Scientist: The target is a flavodoxin from Bacillota, with this sequence: MSKNSLIVYYSHSGNTRKLAKLIAEETGGTLCELVPEKFYPDDYNTVVEQAKKEIQAGFKPELKTKVKDISAYDTVFIGTPNWWSTIAPPVATFLESYDLSEKNVVPFCTHGGGGSGHIEAIVKKSCPDSAVLSVLSVYDDTARDSLVESWLKKTGVK

The starting minibinder is: QDLTKNFRPKSKREAIAEAKRLLIENGMSASEAEERLREYLSRPDDPSIENIRQILQEVYDDWQQ

Modelled complex:
Amino acid sequence: MSKNSLIVYYSHSGNTRKLAKLIAEETGGTLCELVPEKFYPDDYNTVVEQAKKEIQAGFKPELKTKVKDISAYDTVFIGTPNWWSTIAPPVATFLESYDLSEKNVVPFCTHGGGGSGHIEAIVKKSCPDSAVLSVLSVYDDTARDSLVESWLKKTGVK
Amino acid sequence: QDLTKNFRPKSKREAIAEAKRLLIENGMSASEAEERLREYLSRPDDPSIENIRQILQEVYDDWQQ
């Protein structure tokens, strides 16, 4: 089970990356950071406005990241910060670019106080032929091993 | 009204709690304060304490309209 997990995520602040690493520790899964060709700015207020425009336009940035063989994995974790109640645009690019049919898809997110928004529903809509499991939503950088372990048991991944 | 002059949290988590308290103290119901802050904090993650301070004032100003 754990050898066949891919952990795909985008992280701007590092919070989502920290959570992805905890999931990898608990599952033995392979980490796959989504890296857009054009980076997002460091300035928070600039990112707030750029993300709003990109999401409203349905923009899907090109990625440096490539997955050679998605068929090797029966479980794909999808990690995103909450950006305007939805997935970050690099995650939207990944979901459009790869066929996740017949896989377990396990969303996780980090947020600054807004919760998970519509992330679970959006992943379900993007992956209609996948078994999309319950989202893990973590405030900021507060993820802990026990929280991740409990979630993995509840979803049946572990 | 400038709600932010008494805004002195020690952490980002405390900043959200303090923002909620200040909104309630200035006339919002607890459920409305929580709901509006959650909505405004659905911006990209990792706001600083200063970003949360600005969000507090935005919520209050918009509620007054």

Colleague: All the structures and binding effects here come from a prediction model, not from laboratory measurement.

Scientist: What does D46->K do, in the binder's loop after helix 2?

Colleague: It is predicted to weaken binding. Binder D46 rests against target S13, close to the like charge of target D140. Lysine keeps the S13 contact and removes that repulsion, but forms no salt bridge. The contacts don't explain the loss, though a long, positive side chain may fit poorly here.

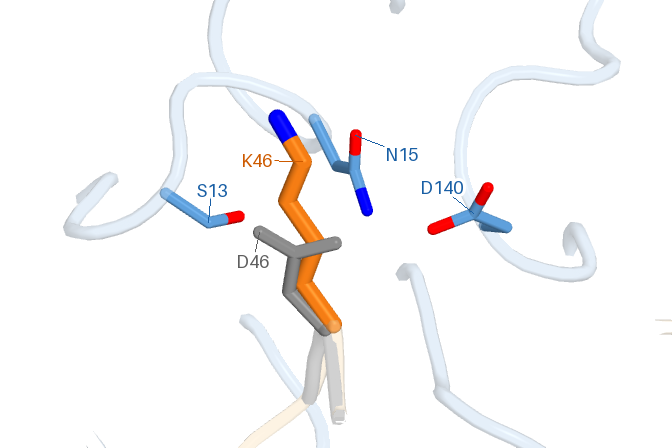
Binder swap D46->K near target S13, N15 and D140, with the old side chain gray, the new one orange and target residues blue. Throughout, dashed lines are the polar contacts of just the one model drawn; a bond that most other predictions lack is treated as absent in the text.

Scientist: How about D46->N + D61->E?

Colleague: That variant ranks about the same as the starting design. Asparagine is close to aspartate in size and still touches target S13, without the negative charge beside target D140. Binder position 61, in helix 3, has no stable contact with the target before or after.

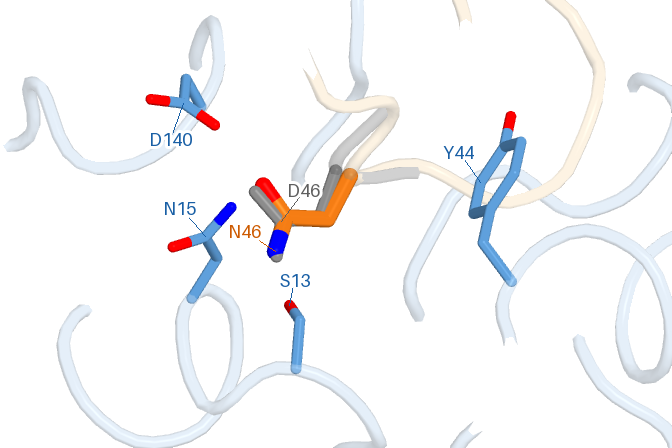
Binder swap D46->N with target S13, N15, Y44 and D140.

Scientist: And S11->T + D46->N?

Colleague: Computed binding is again essentially unchanged, so the starting design stays. Neither serine nor threonine at binder loop position 11 engages the target steadily, and binder N46 sits against target S13 as before. In this setting, asparagine seems tolerated, but removing the charge brings no evident gain.

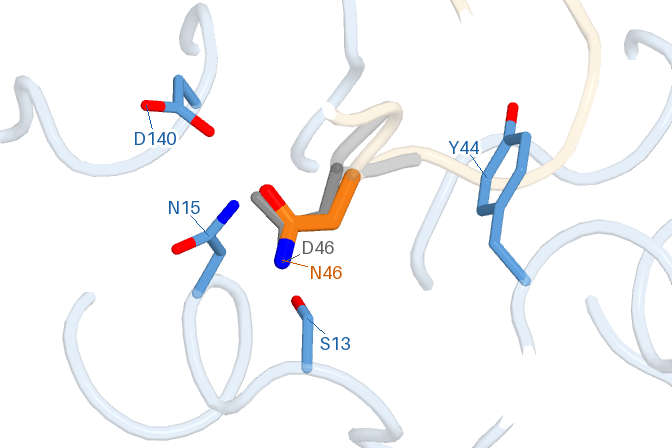
Binder swap D46->N beside target S13, N15, Y44 and D140.

Scientist: What happens with K12->E + D45->E, in helix 1 and the loop after helix 2?

Colleague: Computed binding drops sharply. Binder K12 forms a salt bridge with target D140, whereas glutamate only grazes target Y139. Binder D45 hydrogen-bonds to target S13 and T110 and nestles against P81 and H111, but the longer glutamate lies against target H12 instead.

Binder S42 gains contacts, including a hydrogen bond to target N82, while binder L41 and P44 lose backbone hydrogen bonds and D46 leaves target S13. Either swap could be behind this rearrangement.

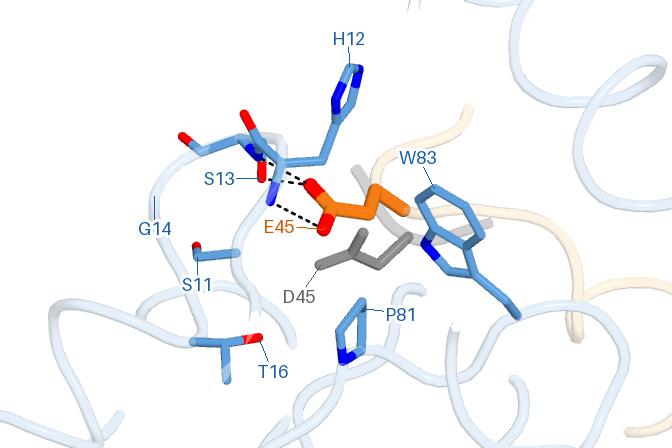
Binder swap D45->E with target H12, S13, T16, P81 and W83.

Scientist: What about R13->M + D46->R?

Colleague: It ranks far worse, and the model cannot place the binder reliably. In the starting design, binder R13 in helix 1 leans on target Y139, with a backbone hydrogen bond as well. Methionine may replace it poorly, or arginine at 46 may share lysine's apparent difficulty there. The two effects can't be separated.

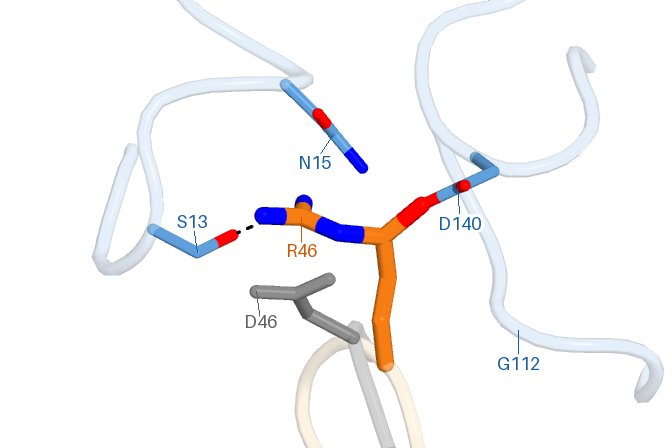
Binder swap D46->R with target S13, N15, G112 and D140.

Scientist: What does S42->I do, near the end of helix 2?

Colleague: This swap is expected to hurt badly, leaving no dependable binding pose. Binder S42 makes backbone-to-backbone hydrogen bonds with target W84 and S85, and also hydrogen-bonds to S85. Isoleucine has no hydroxyl and branches right beside the backbone, which may keep the two main chains from coming close enough to pair.

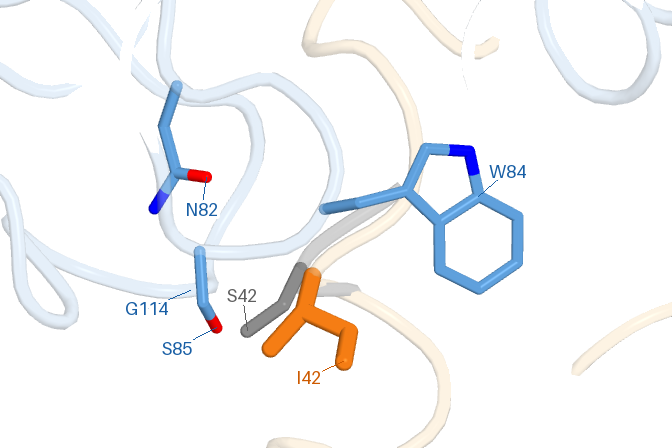
Binder swap S42->I with target N82, W84, S85 and G114.

Scientist: And P44->F, in the loop?

Colleague: It is predicted to strengthen binding and becomes the best design so far. Binder P44 touches target V47, V48, W83 and W84, with a backbone hydrogen bond to the target's own Y44. Phenylalanine gives up that bond and the W84 contact, but packs against target H12, Y44, V47, V48 and W83. A large ring probably fills this aromatic, largely nonpolar pocket more fully.

Nearby, binder S42 gains a hydrogen bond to the backbone of target G114 as binder L41 loses one. Binder R43 and D45 gain backbone bonds to target W84 and N82, respectively.

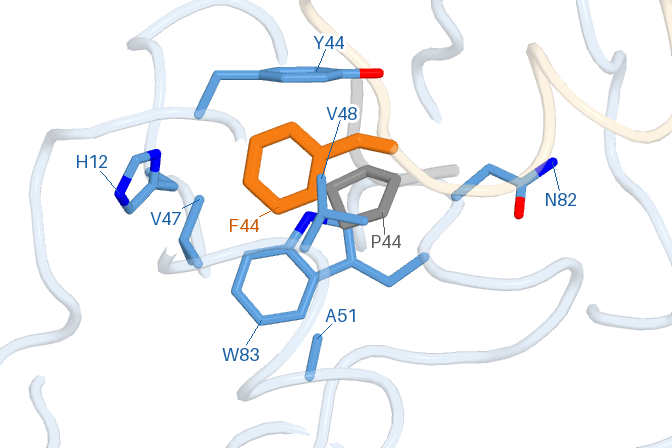
Binder swap P44->F among target H12, Y44, V47, V48 and W83.

Scientist: Building on that, what about S42->E + F44->Y?

Colleague: Computed binding goes up, making this the best design so far. Binder Y44 keeps the ring's packing and adds a hydrogen bond to target H12. Binder E42 preserves the backbone pairing with target W84 and S85, and rests against G114 instead of hydrogen-bonding to it.

Binder D45 gains a backbone hydrogen bond to target N15, although the backbone bonds just gained by R43 and D45 disappear and binder P47 leaves target Y44. The tyrosine hydroxyl is a plausible contributor, but this pair alone can't establish that.

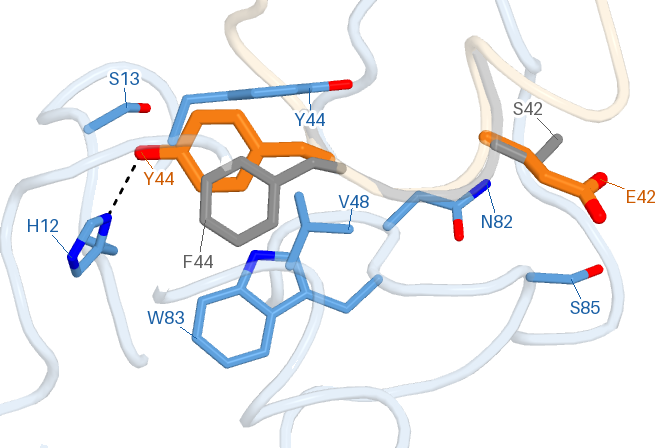
Binder swaps S42->E + F44->Y with target H12, Y44, V48, W83 and S85.

Scientist: What happens with Y44->F alone?

Colleague: The variant ranks far worse, with no trustworthy pose. It removes only the hydroxyl, and so presumably the hydrogen bond to target H12, which suggests that bond matters here. Yet phenylalanine is predicted to help when binder position 42 is serine, so its effect seems to depend on its neighbors.

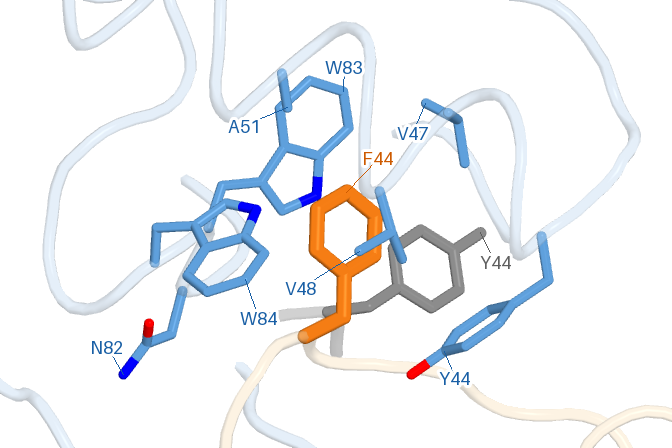
Binder swap Y44->F with target Y44, V47, V48, W83 and W84.

Scientist: How does L41->H + D45->K fare?

Colleague: It is predicted to weaken binding greatly, and the binder's position becomes uncertain. Binder L41 in helix 2 lies against target G113, and histidine puts a polar ring there. Lysine at 45 replaces a short hydrogen-bond acceptor with a long, positive donor, probably a poor match for target S13 and T110. Either change could be responsible.

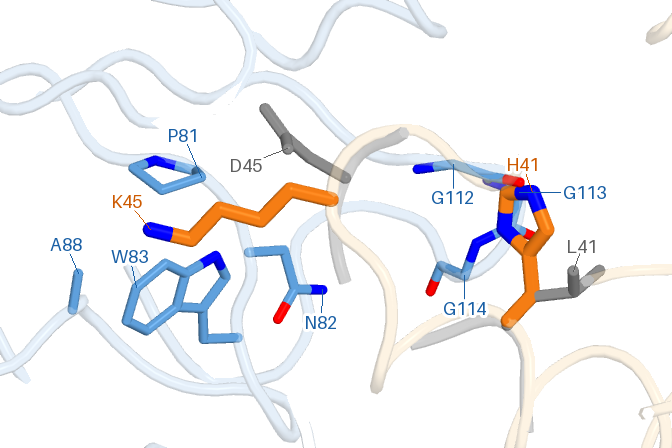
Binder swaps L41->H + D45->K laid onto the earlier design's pose, with target P81, W83, G112, G113 and G114.

Scientist: And D45->E by itself?

Colleague: Computed binding goes down. Glutamate still packs against target P81, T110 and H111 and hydrogen-bonds to S13, but loses aspartate's bonds to target T110 and N15. It adds bonds to target W83 and the backbones of S13 and G112, while binder R43 regains its backbone bond to target W84. Those additions evidently don't compensate, so the site may be sized for the shorter aspartate.

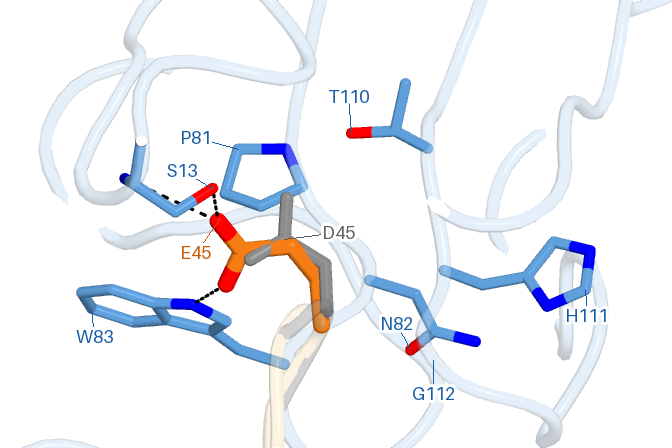
Binder swap D45->E with target S13, P81, W83, T110, H111 and G112.

Scientist: What about R43->Y, at the end of helix 2?

Colleague: That is expected to hurt severely, and no convincing pose emerges. Binder R43 lies against target V48 and W84. Arginine's flexible chain can follow a nonpolar surface while its charged tip stays in water, which a rigid tyrosine ring may be unable to copy.

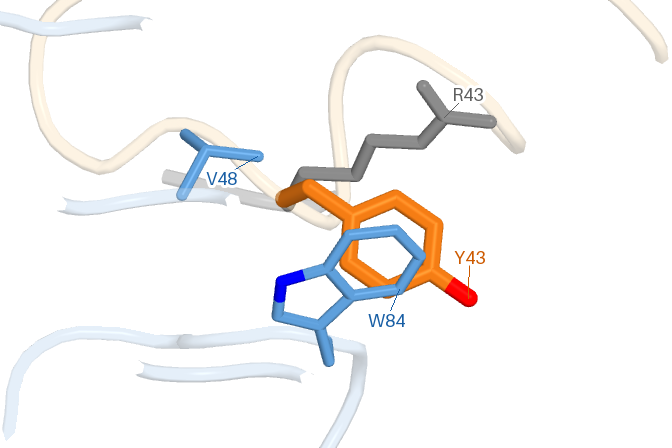
Binder swap R43->Y laid onto the earlier design's pose, with target V48 and W84.

Scientist: What comes of I16->S + D45->T?

Colleague: It ranks much worse, without a reliable placement on the target. Serine removes most of the nonpolar bulk that binder I16, in helix 1, sets against target Y139. Threonine at 45 lacks the carboxylate suited to target S13 and T110. Both losses are plausible causes, and neither is isolated.

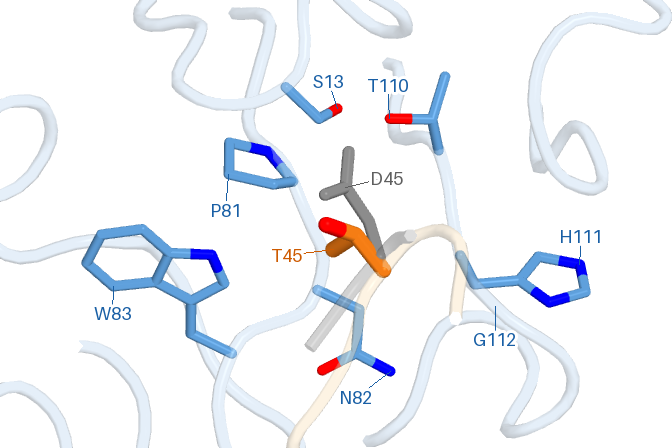
Binder swap D45->T laid onto the earlier design's pose, with target S13, P81, T110 and H111.

Scientist: And E42->S + D46->N?

Colleague: This pair is predicted to strengthen binding and is carried forward as the best design so far. Binder S42 keeps the backbone bonds to target W84 and S85, and touches S85 rather than G114. Binder N46 stays against target S13 without repelling D140. The earlier variants with N46 show no gain, so the serine may matter more, or the two may work together.

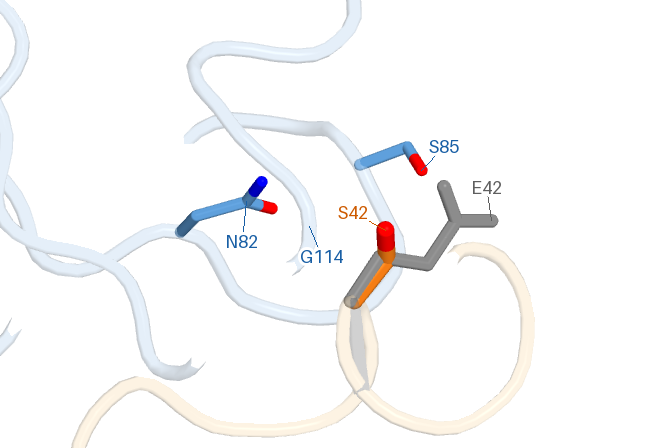
Binder swap E42->S with target N82, S85 and G114.

Scientist: From there, what does N46->I do?

Colleague: Computed binding falls steeply. Isoleucine keeps asparagine's contact with target S13 and also touches N15 and D140, but binder D45 loses its backbone hydrogen bond to target N15. A branched, nonpolar group among these polar residues probably shields them from water and disturbs the loop. Touching more of the target isn't necessarily useful.

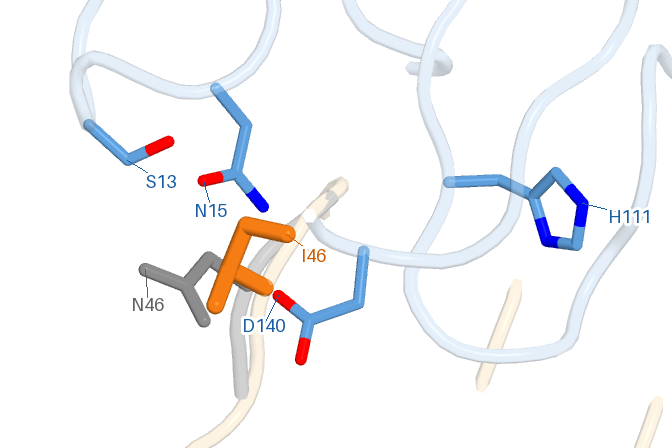
Binder swap N46->I with target S13, N15, H111 and D140.

Scientist: How about R43->L + Y44->F?

Colleague: The variant ranks far worse, and the model settles on no clear pose. Leucine shortens the side chain that lies along target V48 and W84 and removes its charge. Phenylalanine drops the hydroxyl facing target H12. Each position has already proved sensitive in the predictions, so both may contribute.

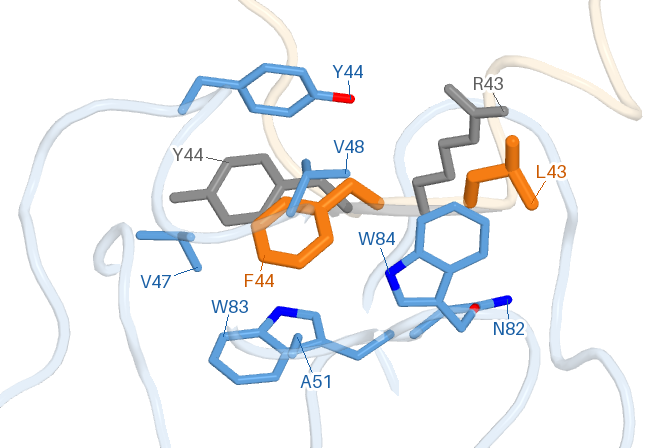
Binder swaps R43->L + Y44->F with target Y44, V47, V48, W83 and W84.

Scientist: And L41->I?

Colleague: It is expected to hurt. Isoleucine keeps leucine's contact with target G113 and adds G112, but binder I16 loses its packing on target Y139, and binder S42 its packing on target S85. Glycines leave the target's backbone exposed, so moving the branch point against this surface may nudge the binder out of position.

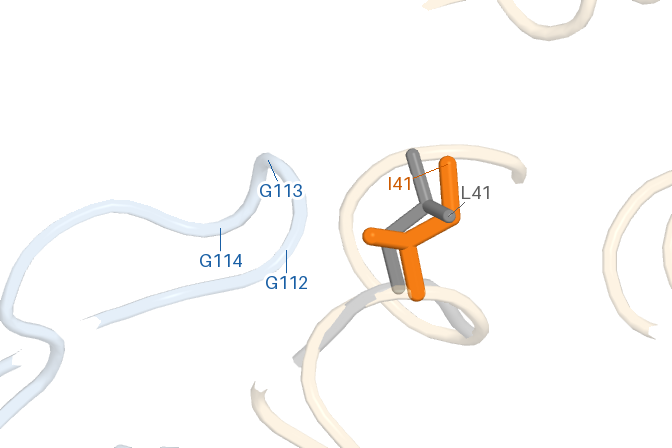
Binder swap L41->I with target G112, G113 and G114.

Scientist: What about S42->G + Y44->P?

Colleague: Computed binding goes down a long way. Binder G42 retains the backbone pairing but loses serine's packing on target S85. Proline restores its original contacts, giving up the hydrogen bond to target H12 and the ring packing against target H12 and Y44.

Binder L41 regains its backbone bond to target G114, D45 loses its bond to target N15, and P47 shifts from target G112 to target Y44. An underfilled pocket is a likely cause, though glycine's flexibility may add to it.

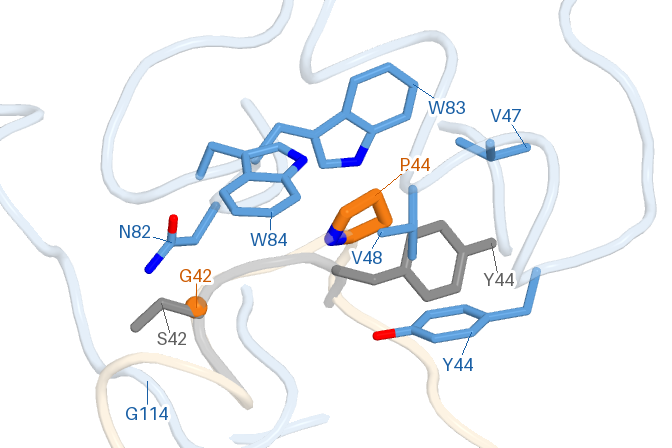
Binder swaps S42->G + Y44->P with target Y44, V47, V48, W83, W84 and G114.

Scientist: Which design is best overall?

Colleague: The one from E42->S + D46->N, which differs from the start only by P44->Y + D46->N. It ranks far better than the start, and its interface is predicted with confidence. Its sequence is: QDLTKNFRPKSKREAIAEAKRLLIENGMSASEAEERLREYLSRYDNPSIENIRQILQEVYDDWQQ

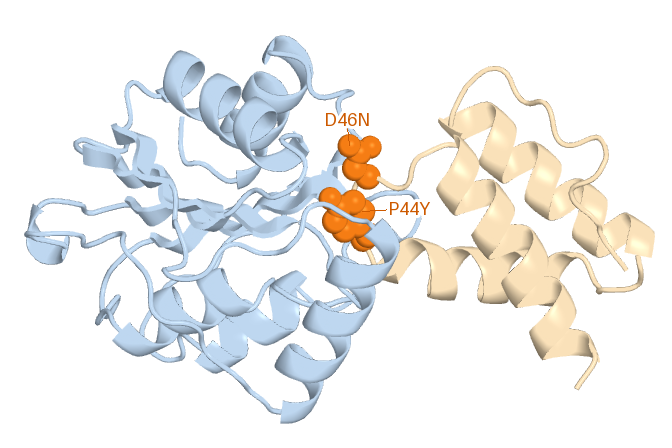
The final complex, with the target pale blue, the binder pale orange and side chains that differ from the start as orange spheres.

Scientist: So what does this target want from a binder?

Colleague: The predictions favor an interface centered on binder positions 41 to 46. They prefer tyrosine at 44, filling the pocket of target Y44, V47, V48 and W83 while hydrogen-bonding to H12, and a short aspartate at 45 for target S13 and T110. They also favor leucine at 41 against target G113, serine at 42 with its backbone paired to target W84 and S85, flexible arginine at 43 along target V48 and W84, and a small polar residue such as asparagine at 46.

Binder K12 pairs with target D140, and binder R13 and I16 cover target Y139. These look worth keeping, although they change only alongside other swaps. At the edge, binder N51 touches target Y44 and binder Q54 hydrogen-bonds to target N45.

The predictions argue against isoleucine at 41, 42 or 46, an aromatic ring at 43, a longer side chain at 45, positive charge at 46, and removing the hydroxyl or ring from the tyrosine at 44.